Substitutions in a minibinder against Aristophania vespae nicotinamidase

The target was nicotinamidase from Aristophania vespae.

Target sequence: MPISHIGCDDALLIIDLQNDFLPGGALAVKNGHELAPLINDIIKRGFSTVIASRDWHPPHHQSFSTQGGKWAQHCVAGTQGAEFDPHLNLTKITHIIHKGTDPKCESYSAFEDENGRPTGLEALLKARSIKRVFLCGLALDYCVKATALDAIKAKFDTVLLHDATRSIHKPELTLNDLQKKGVKII

Starting binder sequence: MPPLTERQKREFRRLYRRFKRAGGDIKEFVRRNRDVVERAHEQGLIPLVIDADGNVTEIELNEDR

This is the structural model for those sequences.
């Protein structure tokens, strides 16, 4: 990872590195288990702000197939499936953002739900004088993509750490779209 | 602020777990224990779960210590 010059106005955003998105979980992303050691190394690069998001769904979230939605039930608040990968080093994580808590609203982005209601992430980053965000986590083509696009919209310099993401589908279309929208891919 | 000692870290974790098992109000816990919570957070011992208004809604204990 060719990351250089991490300063106090840089933040690392770790998106949804949760057990249900790992091999063996309810909504597994292929090779997601490889991310924790990679992300642990990235954390060491001197970030003073490291924020982790996680899906934190009620049991009957509308996105679940049991409620007519697209996804298998996953990341139910308080369950083992919703906890972070136990290999993720929490000692450097400063804040956690929960998303997908409203049973009637999808929330891919760590910045806001599909109805535009904020999670508090933007306000937190602004309060800490962050200018540039670095993104990693799961899944590249869903929550990471949505978060990156919202980071651009919120006027952050936005860097995708591609090798520290994994995708549900082939990544090429997502990477091309993000690059066209101004995300720096490294 | 002086860093928490290893004993103080263990005492903080024990206090929080007991409080959480009792179903306590997290805002009240933070208010009553502000100094220790702030020191633990500054040392990277606890990430803070926040809501949209910036309120702390949970403290995530790092069990790897």
């Amino acid at each position: 990872m060719p990351i250089s010059h991490i300063g106090c106005d840089d933040a690392l955003l770790i998106i949804d590195l949760q057990n249900d998105f790992l091999p063996g979980g309810a909504l597994a992303v292929k090779n997601g288990h490889e991310l924790a050691p990679l992300i642990n190394d990235i954390i060491k690069r001197g970030f003073s702000t490291v924020i982790a998001s996680r899906d934190w769904h009620p049991p009957h979230h509308q996105s679940f197939s049991t409620q007519g939605g697209k996804w298998a039930q996953h990341c139910v608040a308080g369950t083992q499936g919703a906890e972070f990968d136990p290999h993720l080093n929490l000692t450097k994580i400063t804040h956690i953002i929960h998303k997908g808590t409203d049973p009637k609203c999808e929330s891919y982005s760590a910045f806001e739900d599909e109805n535009g209601r904020p999670t508090g992430l933007e306000a937190l980053l602004k309060a800490r004088s962050i200018k540039r965000v670095f993104l990693c986590g799961l899944a590249l083509d869903y929550c990471v993509k949505a978060t990156a696009l919202d980071a651009i919209k919120a006027k952050f310099d936005t860097v995708l750490l591609h090798d520290a993401t994994r995708s549900i589908h082939k990544p090429e279309l997502t990477l091309n779209d993000l690059q066209k929208k101004g995300v720096k891919i490294i | 602020m002086p860093p928490l000692t290893e004993r103080q870290k263990r005492e903080f974790r024990r206090l929080y777990r007991r409080f959480k098992r009792a179903g306590g109000d997290i805002k009240e816990f933070v208010r009553r224990n502000r100094d220790v919570v702030e020191r633990a957070h500054e040392q990277g011992l606890i990430p803070l779960v926040i809501d949209a208004d910036g309120n702390v809604t949970e403290i995530e204990l790092n069990e790897d210590r």

All structures and binding outcomes described here were predicted by computation, and none was measured in an assay.

E60S was predicted to be detrimental to binding relative to the starting design, which served as the first parent sequence. The substitution replaced a long, acidic side chain on the binder's second strand with a short hydroxyl group. Neither sequence could be placed reliably on the target, so the loss could not be traced to a contact.

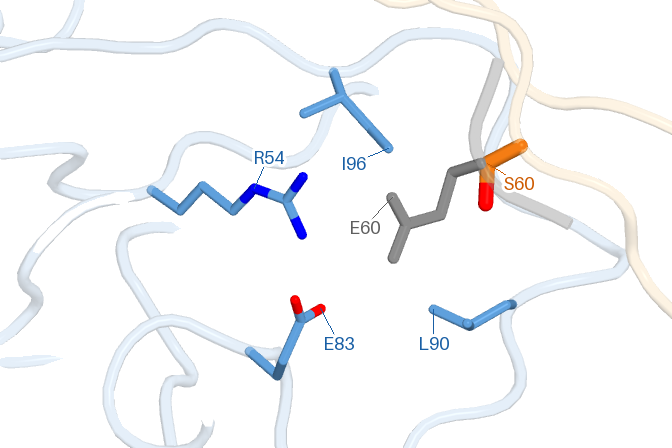
E60S near target Arg54, Leu90 and Ile96, with the old side chain in gray, the new one in orange and target residues in blue. These views use one predicted model apiece and draw its polar contacts as dashes; the text counts only contacts that most of the models share.

Predicted binding after I50F was tentatively judged to be reduced. Phenylalanine kept this position on the binder's first strand hydrophobic but introduced a larger, rigid ring. The binding mode remained uncertain, and a steric explanation could not be confirmed.

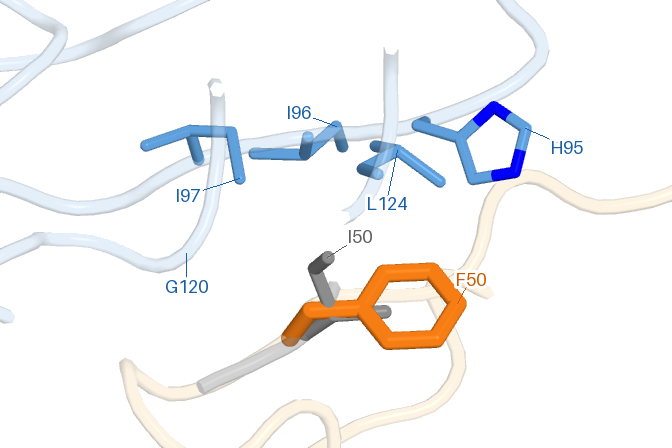
I50F with target His95, Ile96, Ile97 and Leu124.

L48Q probably brought a loss in modelled affinity. It put a polar amide in place of a hydrophobic side chain on the same strand, again without yielding a dependable model of the complex.

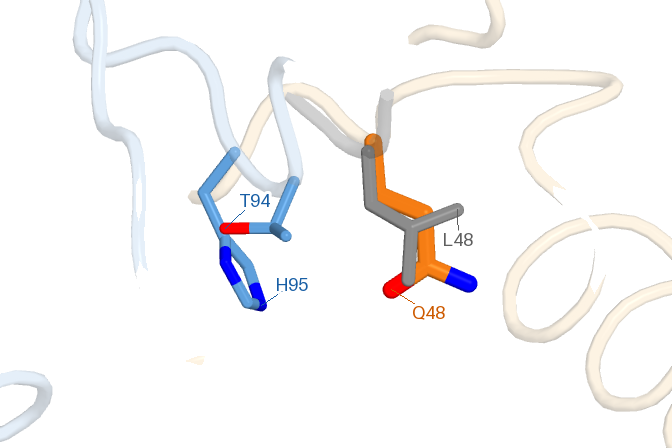
L48Q with target Thr94 and His95.

The expected effect of P47W was weaker binding. The compact proline ring near the start of the first strand became a bulky indole. The added hydrophobic surface did not settle the binder on the target, and no contacts could be assigned.

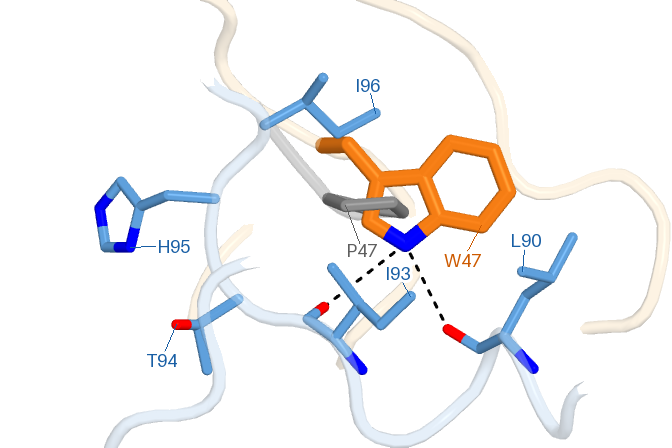
P47W with target Leu90, Ile93, Thr94, His95 and Ile96.

The H41Q mutant was a weaker predicted binder than the parent sequence. Glutamine preserved hydrogen-bonding capacity at this position in the binder's second helix but removed the ring. With both poses uncertain, the cause was unresolved.

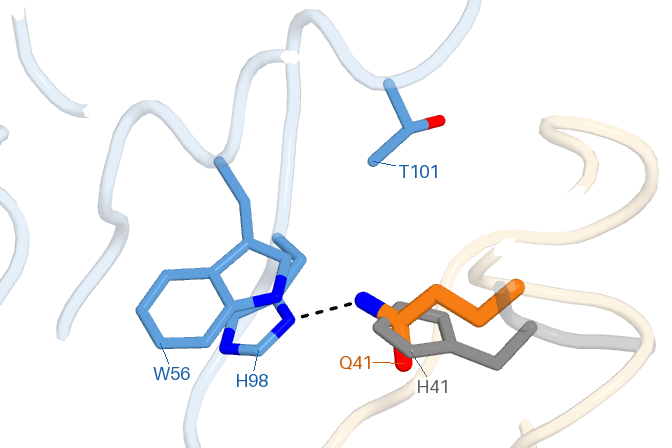
H41Q with target Trp56, His98 and Thr101, the earlier binder superimposed on the mutant's pose.

H41F was likely neutral for predicted binding. Phenylalanine made the opposite trade, keeping a flat ring while giving up side-chain hydrogen bonding. The binder still lacked a well-defined placement, and the substitution was not retained.

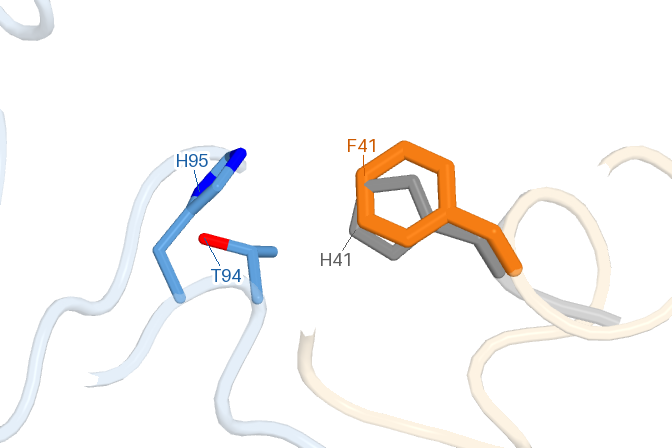
H41F with target Thr94 and His95.

Modelled binding appeared to be reduced after H41R, which introduced a long, flexible, positively charged side chain. No reliable contacts were available to explain this. The comparison with glutamine and phenylalanine hinted that a ring suited position 41, although the uncertain poses made this weak evidence.

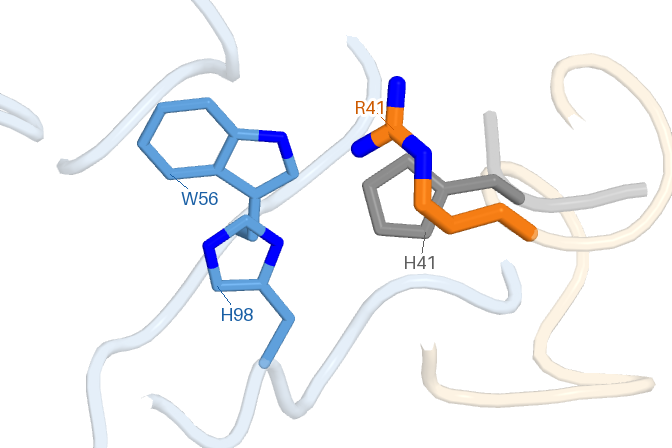
H41R with target Trp56 and His98, the earlier binder superimposed on the mutant's pose.

I46G probably brought a large gain in predicted affinity, and the mutant became the parent sequence. The binder now adopted a defined pose, although Gly46, at the start of its first strand, made no persistent contact with the target. The residues that followed it did: Pro47 lay against target Ile93 through Ile96, while Leu48 and Ile50 formed main-chain hydrogen bonds along the target's Thr94 to Ile96 segment, as paired strands do. The benefit therefore seemed indirect. Glycine may have allowed a backbone conformation unavailable to isoleucine, or removed bulk that had hindered the pairing.

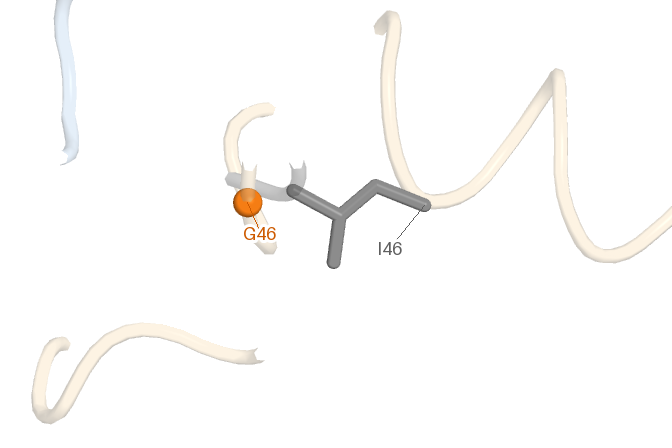
I46G, with no target residue near enough to be shown.

The expected effect of E63K, made in this new parent sequence, was weaker binding. The substitution reversed a charge in the loop near the binder's C terminus. Neither glutamate nor lysine engaged the target consistently, yet the mutant took up a different pose. Local contacts did not account for the result.

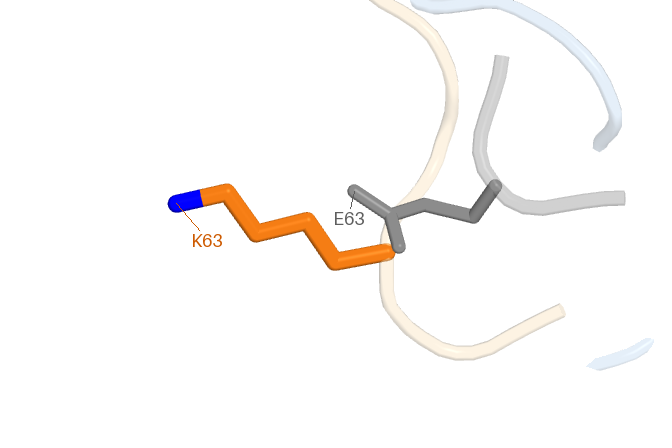
E63K, with the earlier binder superimposed on the mutant's pose and no target residue near enough to be shown.

The L48H mutant was a far weaker predicted binder than the parent sequence. Binder Leu48 had formed main-chain hydrogen bonds with target Thr94 and Ile96, whereas with histidine the complex could no longer be modelled reliably. Histidine has the same backbone groups, so the side chain was presumably responsible. A polar ring may have been a poor substitute for leucine in holding the strand in position.

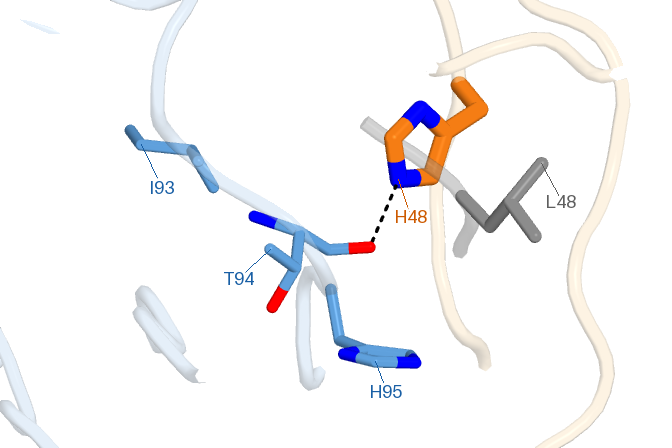
L48H with target Ile93, Thr94 and His95.

V49T was predicted to be strongly detrimental to binding. Val49, on the binder's first strand, rested against target Ile96 and His98. Threonine, which has nearly the same shape, kept these contacts, but the pose shifted, and binder Ala52 and Glu60 lost their packing against target Thr119 and Ile96, respectively. A plausible cause was the exchange of a methyl group for a hydroxyl, which is costly to bury against a nonpolar side chain such as that of Ile96.

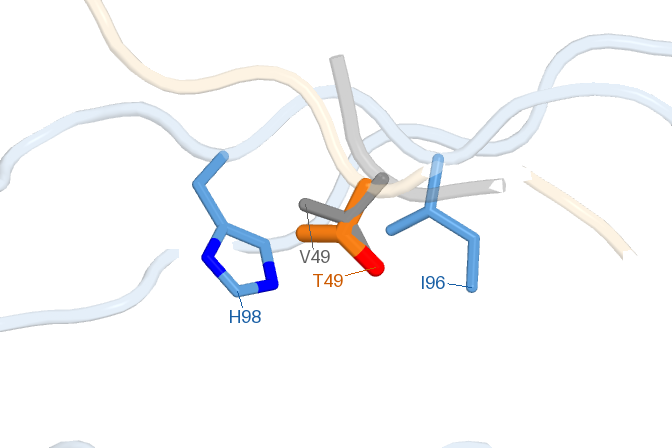
V49T with target Ile96 and His98.

Predicted binding after P47E appeared sharply reduced. Binder Pro47 had been in contact with target Ile93, Thr94, His95 and Ile96, and glutamate left the binder without a dependable pose. A carboxylate may have been poorly accommodated among the nonpolar side chains and backbone carbonyls of this patch, since it cannot donate hydrogen bonds and is costly to remove from water.

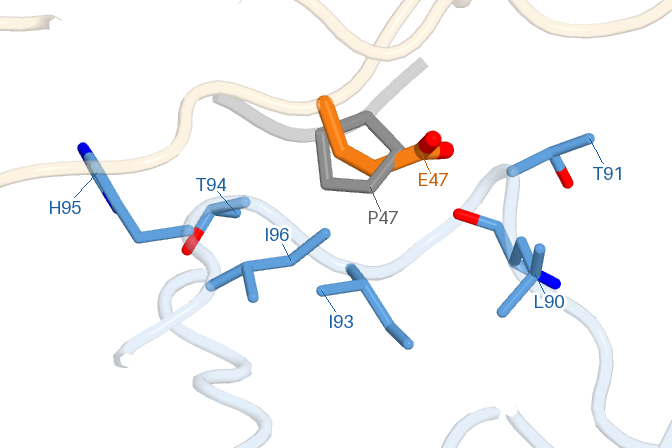
P47E with target Leu90, Thr91 and Ile93 through Ile96.

D51A probably caused a large loss in computed affinity. Asp51, in the loop after the binder's first strand, only grazed target Thr119 and Gly120, and alanine did the same, although the pose shifted. Such marginal contacts did not explain the size of the effect. Aspartate often stabilizes turns by accepting hydrogen bonds from nearby backbone amides, so its role may have been to shape the binder's own loop.

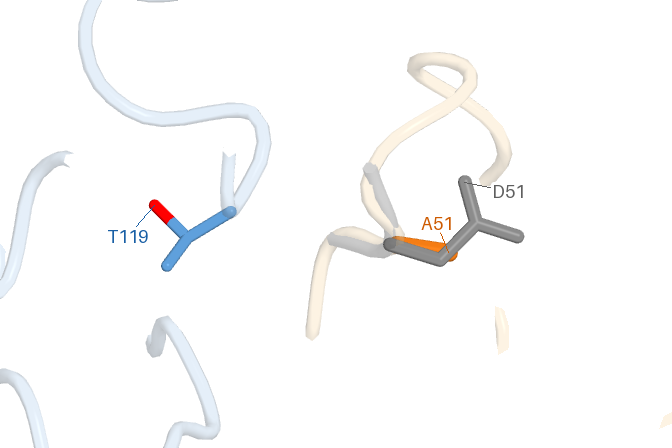
D51A with target Thr119.

The likely effect of H41L was weaker predicted binding. Leucine on the binder's second helix touched target Thr94 as histidine had, and new contacts formed between binder Leu48 and target His95 and between binder Ile50 and target Ile97. This extra packing did not translate into a gain, and the contacts left the loss unexplained. The result was consistent with the earlier hint that position 41 preferred a flat ring.

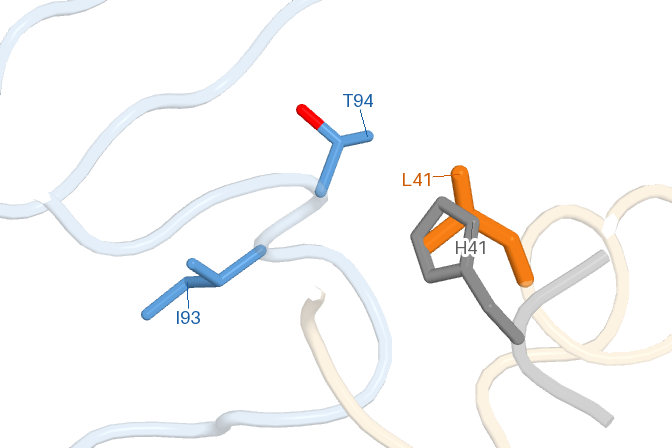
H41L with target Ile93 and Thr94.

The L48K mutant was predicted to bind much more weakly than the parent sequence. As with histidine, the pose that had let binder residue 48 pair with target Thr94 and Ile96 gave way to an uncertain one. Glutamine, histidine and lysine had now all fared worse than leucine, which suggested that polar or charged side chains were unsuitable here, even though the hydrogen bonds came from the main chain.

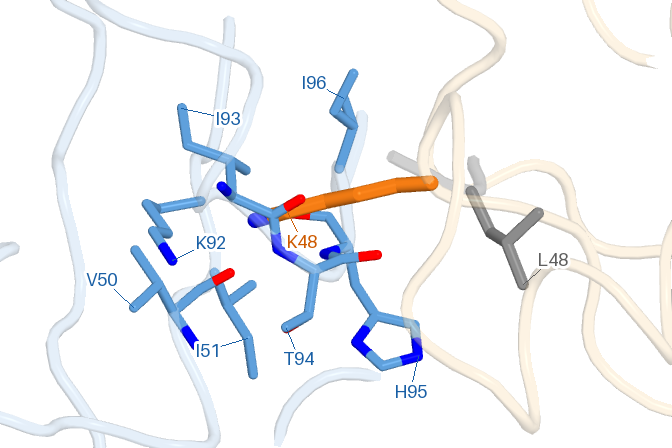
L48K with target Lys92 through Ile96, the mutant superimposed on the earlier design's pose.

L48V was likely neutral for modelled binding and was not carried forward. Valine preserved the main-chain hydrogen bonds to target Thr94 and Ile96. Nearby packing was redistributed: binder Pro47 reached target Leu90, binder Ile50 exchanged target His95 for Ile97 and Leu124, and binder Ala52 lost its packing on target Thr119. These changes apparently offset one another. Valine is nonpolar and well suited to strands, so its tolerance supported a need for aliphatic character at position 48 more than for leucine itself.

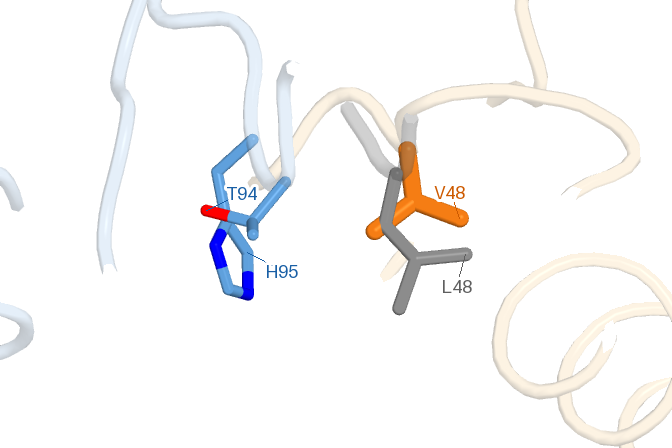
L48V with target Thr94 and His95.

Predicted binding after P47R was tentatively judged to be improved, and this mutant, which retained I46G, became the parent sequence. Like proline, binder Arg47 contacted target Ile93, Thr94 and Ile96, but it also reached Leu90 in a target helix, packing against it and forming a hydrogen bond to its backbone. Position 47 no longer touched target His95, which binder Leu48 now contacted. Arginine plausibly suited the site because its aliphatic stem could cover nonpolar surface while its guanidinium group donated to a backbone carbonyl. Glutamate lacked such a donor, and tryptophan, tried only in the starting design, lacked the flexible reach.

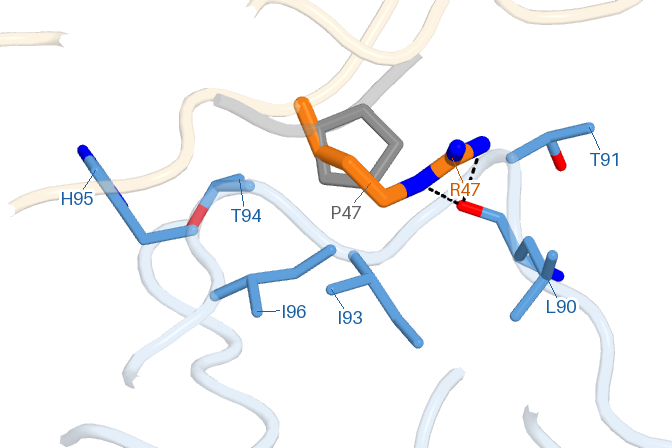
P47R with target Leu90, Thr91 and Ile93 through Ile96.

I50V probably made no real difference to computed affinity, and the parent sequence was kept. The shorter side chain on the binder's first strand lost its packing against target His95, but the main-chain hydrogen bond with target Ile96 persisted. Binder His41 also gained a hydrogen bond to the backbone of target Thr91, which may have compensated. Together with the earlier phenylalanine result, this suggested that a modest branched side chain was sufficient at position 50.

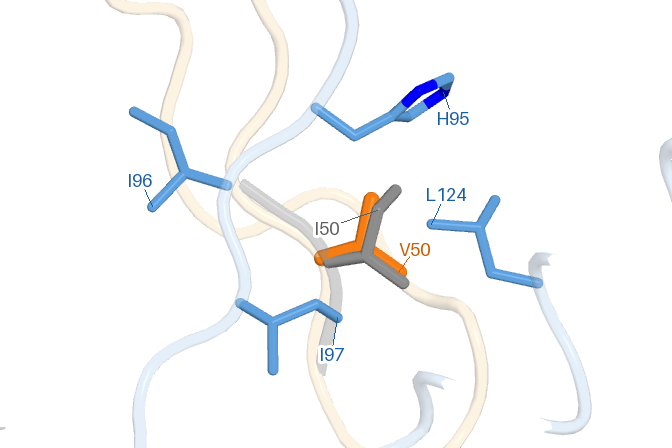
I50V with target His95, Ile96, Ile97 and Leu124.

The best design overall carried I46G and P47R. It had a confidently modelled interface and was predicted to bind far better than the starting design.

Final binder sequence: MPPLTERQKREFRRLYRRFKRAGGDIKEFVRRNRDVVERAHEQGLGRLVIDADGNVTEIELNEDR

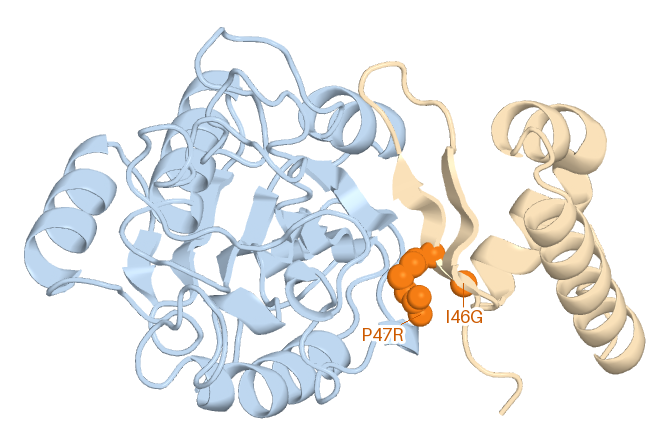
The final complex, with the target in pale blue, the binder in pale orange and the substituted positions as orange spheres.

The predictions favored a binder that laid a strand alongside target Thr94 to His98. In the final model, binder Leu48 made main-chain hydrogen bonds with target Thr94 and Ile96, and binder Ile50 with Ile96, while both side chains packed against target His95. Leucine or valine suited position 48, and isoleucine or valine suited position 50. Between them, nonpolar Val49 covered target Ile96 and His98. Leading into this segment, the models favored glycine at 46, apparently for conformational reasons, and arginine at 47, which combined packing with a hydrogen bond to the backbone of target Leu90.

Further contacts flanked the strand. Binder His41 hydrogen-bonded to the backbone of target Thr94 and packed against Thr94 and His95. Binder Glu60 formed a salt bridge with target Arg54 and touched Ile96, supporting an acidic residue there, although it was varied only in the starting design. Binder Ala52 and Asn62, neither of which was varied, hydrogen-bonded to the backbones of target Thr119 and Thr91, respectively.

The predictions disfavored polar or charged side chains at binder position 48, a hydroxyl at 49, a negative charge at 47, and glutamine, arginine or leucine at 41. On weaker evidence from the starting design, they also disfavored large aromatic residues at 47 and 50. Finally, they favored keeping Asp51 and Glu63, where the substitutions tried lowered predicted binding even though these residues had little or no contact with the target.